# Side-chain replacements in an antibody Fv against acyl carrier protein

The target was acyl carrier protein from Protostomia: KKFLSHVPLTLDMVNQRVLLVLRLYDKINPDKLTLESHFINDLGLDSLDHVEVIMAIEDEFGFEIPDSDAERLLTPAHIVQYIADKEDLH

Starting Fv, with heavy (HC) and light (LC) chains each numbered sequentially: VH: QVQLQQSGPELVKPGASVKMSCKASGYDFTLYFIGWVKQRTGQGLEWIGEIDPLNGDTYYNEKFKDKATLTADKSSNTAYMQLSSLTSEDSAVYFCARIEMVHGDSFAYWGQGTTVTVSS VL: DIELTQSPASLSASVGETVTITCRASGNIDNRLAWYQQKQGKSPQLLVYKASNLADGVPSRFSGSGSGTQYSLKINSLQPEDFGSYYCQHSYSSSSYTFGGGTKLEIK

Structure prediction before any mutation:
Amino acid sequence: KKFLSHVPLTLDMVNQRVLLVLRLYDKINPDKLTLESHFINDLGLDSLDHVEVIMAIEDEFGFEIPDSDAERLLTPAHIVQYIADKEDLH
Amino acid sequence: QVQLQQSGPELVKPGASVKMSCKASGYDFTLYFIGWVKQRTGQGLEWIGEIDPLNGDTYYNEKFKDKATLTADKSSNTAYMQLSSLTSEDSAVYFCARIEMVHGDSFAYWGQGTTVTVSS
Amino acid sequence: DIELTQSPASLSASVGETVTITCRASGNIDNRLAWYQQKQGKSPQLLVYKASNLADGVPSRFSGSGSGTQYSLKINSLQPEDFGSYYCQHSYSSSSYTFGGGTKLEIK
């Protein structure tokens, strides 16, 4: 048995996991992806794509993001900060 | 600790413009929206609008879309509000506040307010 | 857009009493309702967020409840420092925020 993955969640880990989820989304060009990239204006996603991105983030972190909260999550940085606040990270 | 420090009181004439500031500290300024609220003496609170400091996107209460202009300067961690074509109805205290996304977009951190007095 | 009707507009009560302030929305706001206390000359202070969650440092005699279009703030065992104005606020859409008209609470 391995216990290597039981590490407290940190802000850096949230950054890396969010970017990994987004790099794997087929409609995002990884070369344009930064923490500040706007999903609509910079990455060209539509509203359905944005919902799919949020759902992928929910699956990765294991909690729901209400639709009304998700309206503000328009860059990876916003998602990272939302998760960090939700998990009380510093 | 999160702090929002607003600029000092303004005494201005009708028809002029005024620009006030809201300087943030204790957190990453670009990661939270800043909202603005108006309160006339003895009156309630009115939402004016908000700005995303990351990209400059703004959202306004329809009532204020031709009155207020919101901007932000990432390099100085400061949000600004300009009010144009001032009348006596614009005399009020103006607050900035940080929007708490995980708490239903409530305002837990407020500036101390900037008092604007429009007098002839 | 969704309007908030706050009642009563003013209220007088004695120390030790329990009071309830109500806020009715013109449409469903999905529990995205906050309550604020404002002392004269000061900035508002958050009491409750998402209808029923007490903000840090707020005494437990305050509580929020409600859902859909009907919301309440309850203050048990009223204390002299509870004098002031109270506002509800919804944030159902990021482009549309609204405050209730306020309730002035006066302690007898």

All structures and outcomes were computed with a prediction model and may not correspond to real binding.

## CDR-H1 beside target Gln81

The first candidate carried asparagine in place of HC Tyr32 and was far less likely to bind, by the model. The tyrosine had rested against target Gln81 and hydrogen-bonded to both Gln81 and Asp85. With asparagine, the Fv could not be placed reliably on the target, suggesting that a short amide was a poor substitute for the ring. The starting design remained the parent.

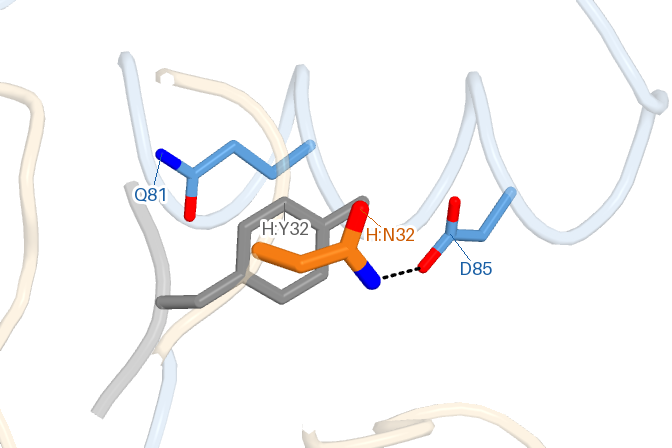
Asparagine (new side chain, orange) in place of HC Tyr32 (old side chain, gray), with target Gln81 and Asp85 in blue. Each close-up shows one of several predicted models, with close polar atoms joined by dashes; a bond that most other predictions lack is treated as absent in the text.

Threonine in place of HC Leu31 left predicted affinity essentially unchanged and was not adopted. Leucine had touched target Ala77 and Gln81, whereas threonine engaged only Gln81, adding a hydrogen bond to it. The polar gain may have offset the loss of nonpolar contact.

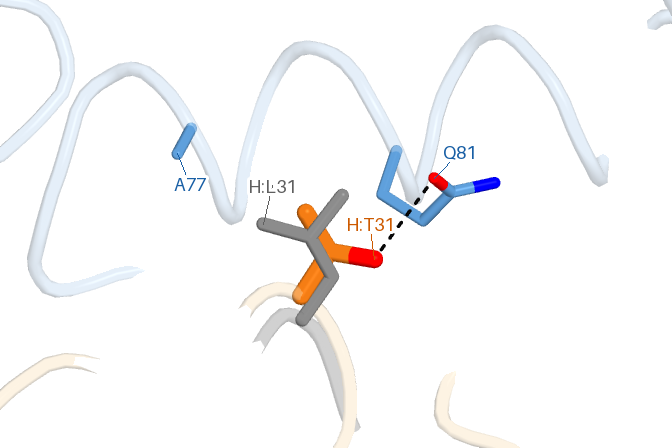
Threonine in place of HC Leu31, with target Ala77 and Gln81.

## CDR-H3 and its neighbors at target Arg72 and Asp85

With alanine in place of HC Val102, the modelled interface improved greatly, and this candidate became the parent. Alanine kept valine's contacts with target Tyr82 and Asp85, reached Lys86, and formed a backbone hydrogen bond to Asp85. Removing the branched side chain may have let the loop settle more closely.

The Fv also shifted. HC Leu31 moved onto target Leu11 and Ala84, and the HC Thr30 backbone bonded to target Gln81, which HC Tyr32 released.

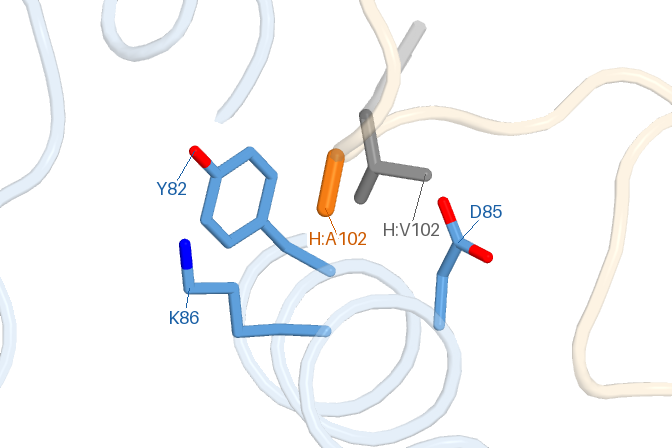
Alanine in place of HC Val102, with target Tyr82, Asp85 and Lys86.

The next candidate combined glutamate in place of HC Asp28, threonine in place of HC Glu50 and leucine in place of HC Met101. It was far inferior by the score and was dropped. HC residue 28 stayed peripheral, but target Arg72 lost its salt bridge to HC Glu50, its contact with HC residue 101 and its hydrogen bond to LC Tyr97. Although it gained a bond to the LC Ser91 backbone, it now lay near the like charge of LC Arg32. Disruption around this target arginine was a plausible cause, though no single replacement could be blamed.

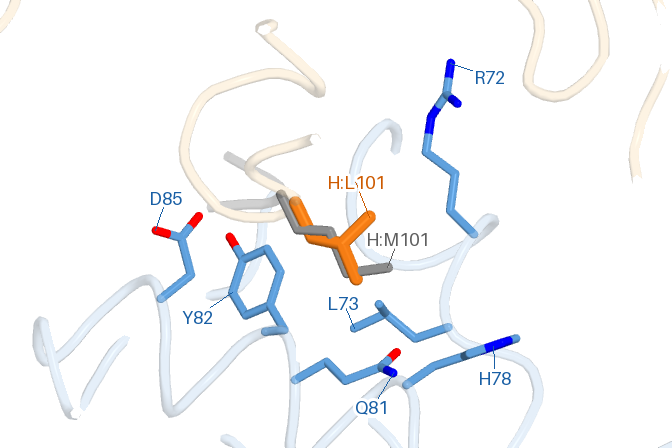
Leucine in place of HC Met101, with target residues including Arg72, Gln81, Tyr82 and Asp85.

Tyrosine in place of HC His103 was predicted to weaken binding, so the parent was kept. Histidine had hydrogen-bonded to target Asp85 through both backbone and side chain. Tyrosine still touched the aspartate but made neither bond, probably because the larger ring could not reproduce that geometry.

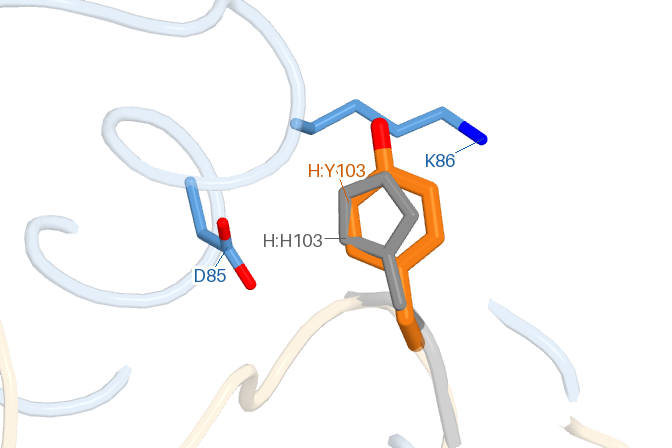
Tyrosine in place of HC His103, with target Asp85 and Lys86.

## CDR-H1 and the light-chain contacts

Predicted affinity decreased with phenylalanine in place of HC Tyr32, and the parent was unchanged. Both rings lay against target Asp85, so the contacts did not explain the cost of removing the hydroxyl.

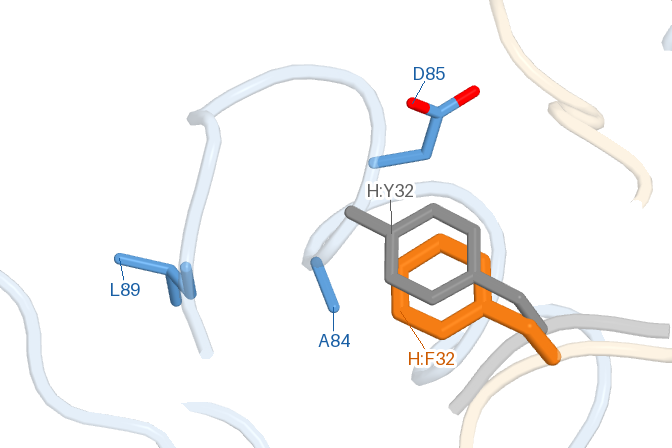
Phenylalanine in place of HC Tyr32, with target Ala84, Asp85 and Leu89.

Lysine in place of HC Leu31, serine in place of LC Lys50 and asparagine in place of LC Tyr97 were introduced together. The modelled interface deteriorated sharply, and none was retained. The shorter LC side chains gave up a salt bridge to target Asp69 and a hydrogen bond to Arg72. In a shifted pose, HC Lys31 met target Gln81 instead of the nonpolar Leu11 and Ala84, while HC Tyr32 recovered its original hydrogen bonds. The lost polar anchors may have mattered, but the effects could not be separated.

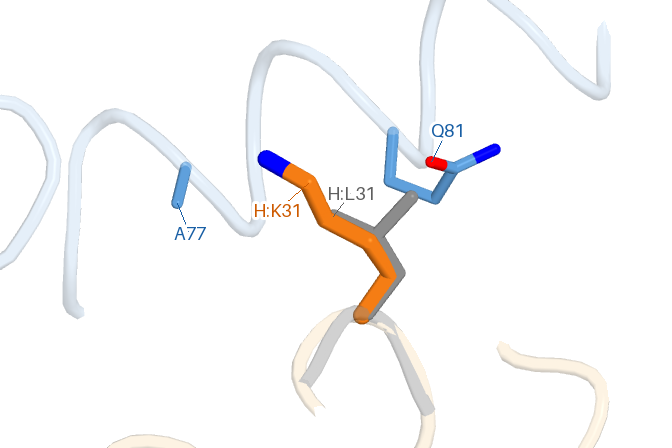
Lysine in place of HC Leu31, with target Ala77 and Gln81 and the parent superimposed on the new pose.

A candidate with tyrosine in place of HC Leu31 was less likely to bind, by the model, and was set aside. The ring touched target Leu11, Val80 and Gln81 and hydrogen-bonded to Asn15, but the Ala84 contact was lost. HC Asp28 and Tyr32 also gained interactions. Broader contact thus brought no benefit, and the reason for the decline was unclear.

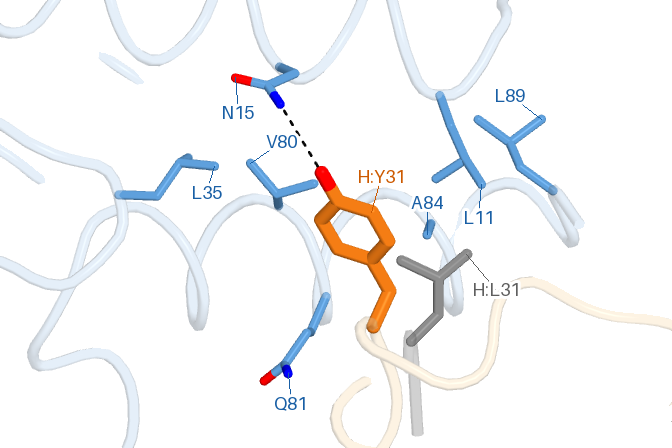
Tyrosine in place of HC Leu31, with target residues including Leu11, Asn15, Val80 and Gln81.

## The heavy-chain loops along the target helices

Tyrosine in place of HC Ala102 was predicted to strengthen binding and was carried forward. Like alanine, it touched target Tyr82, Asp85 and Lys86 and bonded to Asp85 through its backbone. The ring may have covered the same residues more fully. Since valine had fared worse than alanine, its drawback was perhaps branching next to the backbone rather than size.

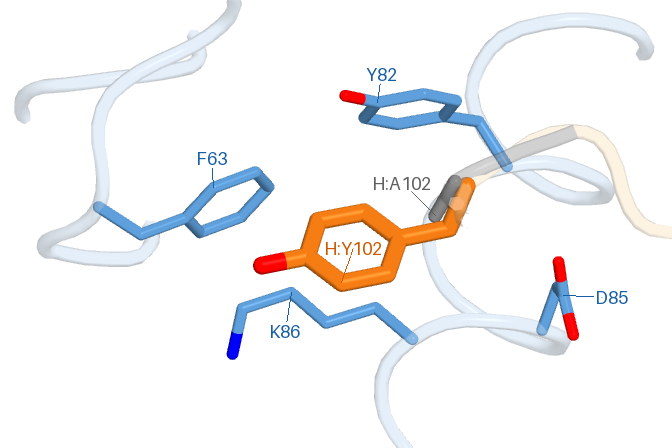
Tyrosine in place of HC Ala102, with target Phe63, Tyr82, Asp85 and Lys86.

With valine in place of HC Glu100, predicted affinity decreased steeply, and the glutamate stayed. It had sat close to the like charge of target Asp85, so a neutral contact there might have seemed preferable. However, contacts rearranged elsewhere: HC Thr30 and Phe33 lost target Gln81, and HC Leu31 lost Ala84, while other interactions formed with Gln81 and His78. The glutamate may have supported the arrangement of the loops.

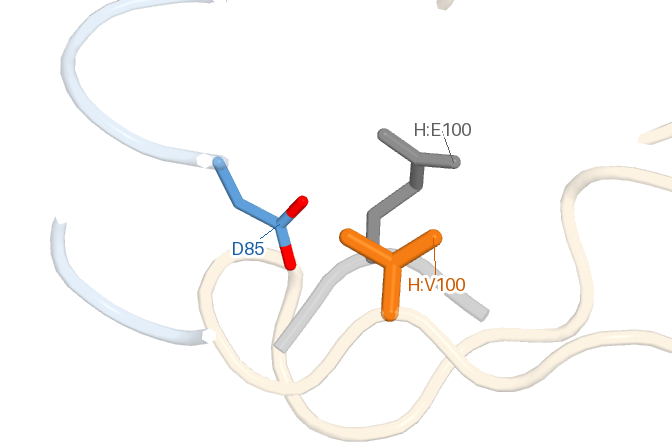
Valine in place of HC Glu100, with target Asp85.

Threonine in place of HC Leu31, tested on the current parent, was about equivalent by the score and was not kept. It retained target Leu11 but not Ala84. New contacts, including HC Tyr27 with target His90 and HC Asp28 with target Leu11, apparently balanced losses around Gln81.

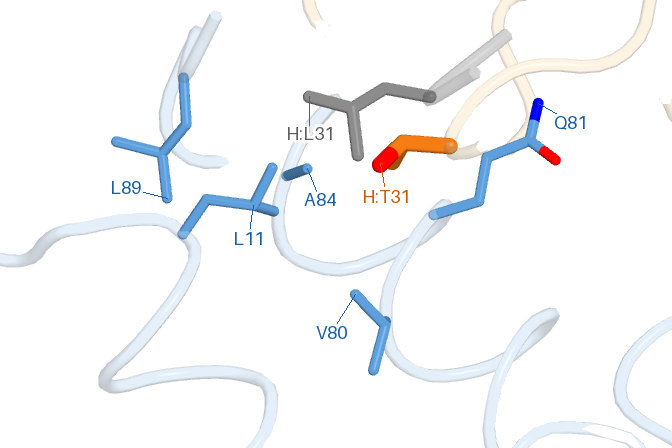
Threonine in place of HC Leu31, with target residues including Leu11, Gln81 and Ala84.

Glutamate in place of HC Asp105 was predicted to weaken binding greatly and was rejected. Either acid formed a salt bridge with target Arg72. With the longer one, however, that arginine lost its bridge to HC Glu50 and lay against the positively charged LC Arg32. One extra methylene appeared sufficient to upset the surrounding charge network.

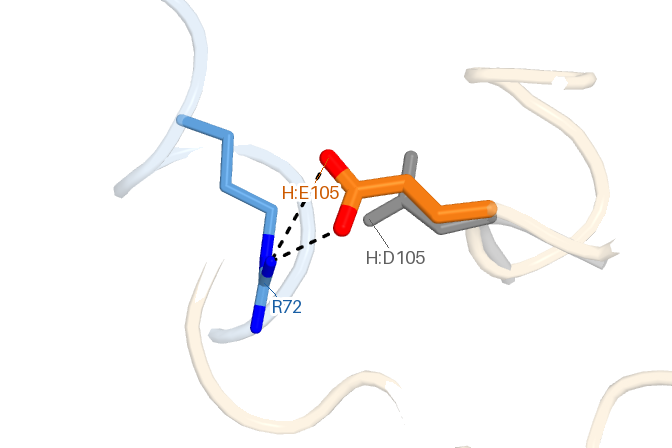
Glutamate in place of HC Asp105, with target Arg72.

## CDR-H1 near the target's C-terminus

Another candidate had threonine in place of both HC Asp28 and HC Leu31, with phenylalanine in place of HC Tyr32. It was superior by the score and became the parent. Where aspartate had only grazed the target, HC Thr28 rested on target Leu11 and bonded to the His90 backbone through both its own backbone and its hydroxyl.

HC Thr31 moved to target Gln81, and HC Phe32 spread from target Asp85 onto Gln81 and Ala84 as well. Hydrogen bonds to Gln81 now involved the backbones of HC Thr31 and Phe33 instead of HC Thr30 and Asp52. The loop seemed better seated, although the gain could be assigned only to the combination.

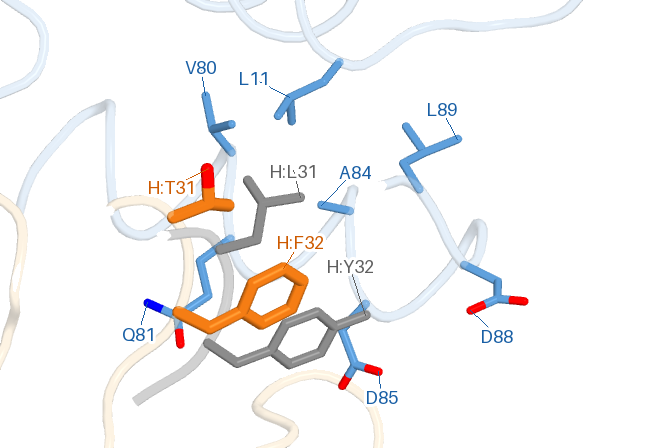
Threonine in place of HC Leu31 and phenylalanine in place of HC Tyr32, with target residues including Leu11, Gln81, Ala84 and Asp85.

When tyrosine was restored in place of HC Phe32, the modelled interface deteriorated, so phenylalanine was retained. Tyrosine bonded to the target Ala84 backbone but packed only against Asp85, and the backbone bonds from HC Thr31 and Phe33 to target Gln81 disappeared. Satisfying the hydroxyl may have displaced the loop. Because the earlier parent had favored tyrosine, the preference evidently depended on the surrounding sequence.

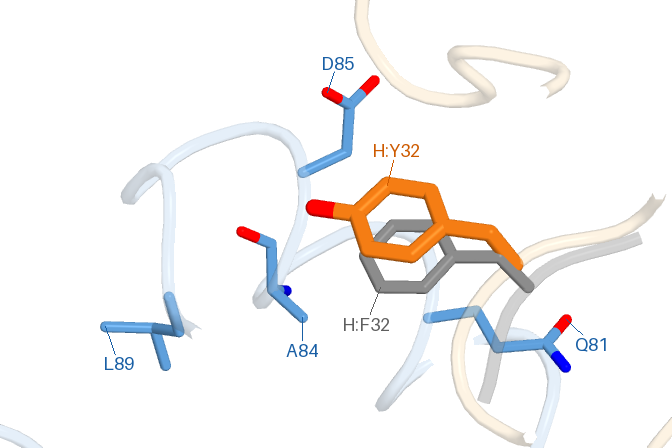
Tyrosine in place of HC Phe32, with target Gln81, Ala84, Asp85 and Leu89.

## CDR-H3 and the flanking H1 and L1 loops

Valine in place of HC Thr31, tyrosine in place of HC Ile99 and phenylalanine in place of HC Tyr102 gave a candidate far less likely to bind, by the model. The parent was kept. Valine preserved the target Gln81 interactions and added Leu11, HC residue 99 remained marginal, and phenylalanine matched tyrosine's contacts. Elsewhere, HC Met101 reached target Leu73 and HC His103 lost its packing against target Asp85. These modest changes neither explained so large a decline nor identified its source.

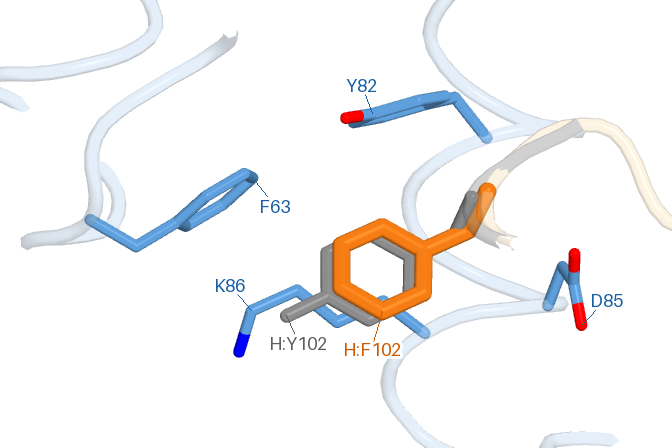
Phenylalanine in place of HC Tyr102, with target Phe63, Tyr82, Asp85 and Lys86.

Phenylalanine in place of LC Arg32 caused a large decrease in predicted affinity and was discarded. The ring kept contact with target Ser68 but could not replace the salt bridge to Asp69. It also leaned on target Arg72, which lost its interactions with HC Glu50 and Met101. The replacement therefore probably did harm at both charged target residues.

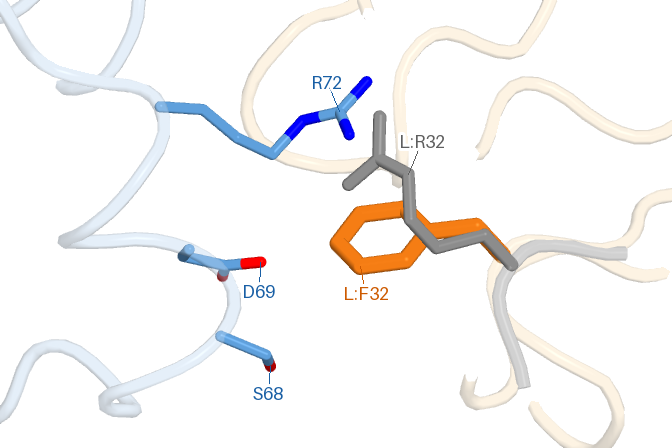
Phenylalanine in place of LC Arg32, with target Ser68, Asp69 and Arg72 and the parent superimposed on the new pose.

## The whole interface

The best design carried threonine in place of HC Asp28 and Leu31, phenylalanine in place of HC Tyr32, and tyrosine in place of HC Val102. Its interface was predicted with confidence, and it was far more likely to bind, by the model, than the starting Fv.

Its sequence was: VH: QVQLQQSGPELVKPGASVKMSCKASGYTFTTFFIGWVKQRTGQGLEWIGEIDPLNGDTYYNEKFKDKATLTADKSSNTAYMQLSSLTSEDSAVYFCARIEMYHGDSFAYWGQGTTVTVSS VL: DIELTQSPASLSASVGETVTITCRASGNIDNRLAWYQQKQGKSPQLLVYKASNLADGVPSRFSGSGSGTQYSLKINSLQPEDFGSYYCQHSYSSSSYTFGGGTKLEIK

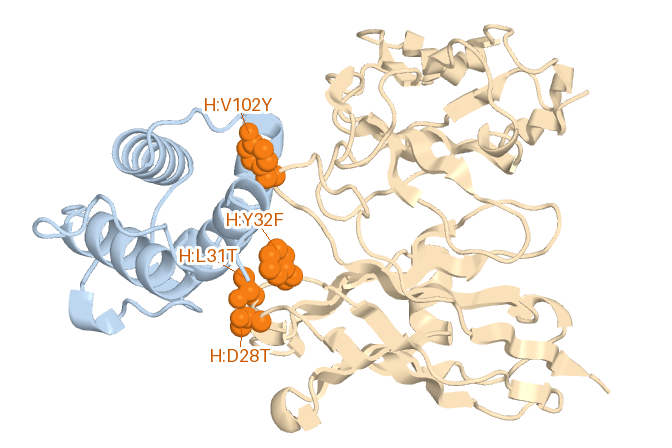
The final complex, with the target pale blue, the Fv pale orange and side chains that differ from the start as orange spheres.

The predictions favored closely matched charges around target Asp69 and Arg72. Basic LC Arg32 and Lys50 paired with the aspartate, while acidic HC Glu50 and Asp105 held the arginine, assisted by HC Met101 and the hydroxyl of LC Tyr97. Every candidate that lost the HC Glu50 salt bridge fared far worse, even when that residue was itself unchanged.

Along target Gln81 to Lys86, the model preferred aromatic packing combined with backbone hydrogen bonds. This meant tyrosine at HC 102, a hydrogen-bonding histidine at HC 103, and a ring at HC 32. Phenylalanine was the preferred ring in the design with small, polar threonines at HC 28 and 31, where the loop also held target Leu11 and His90.

The predictions argued against valine at HC 100 or 102, asparagine at HC 32, tyrosine at HC 31 or 103, a longer acid at HC 105, and phenylalanine at LC 32. Overall, they favored refining the fit along the target helix while leaving the charged network intact.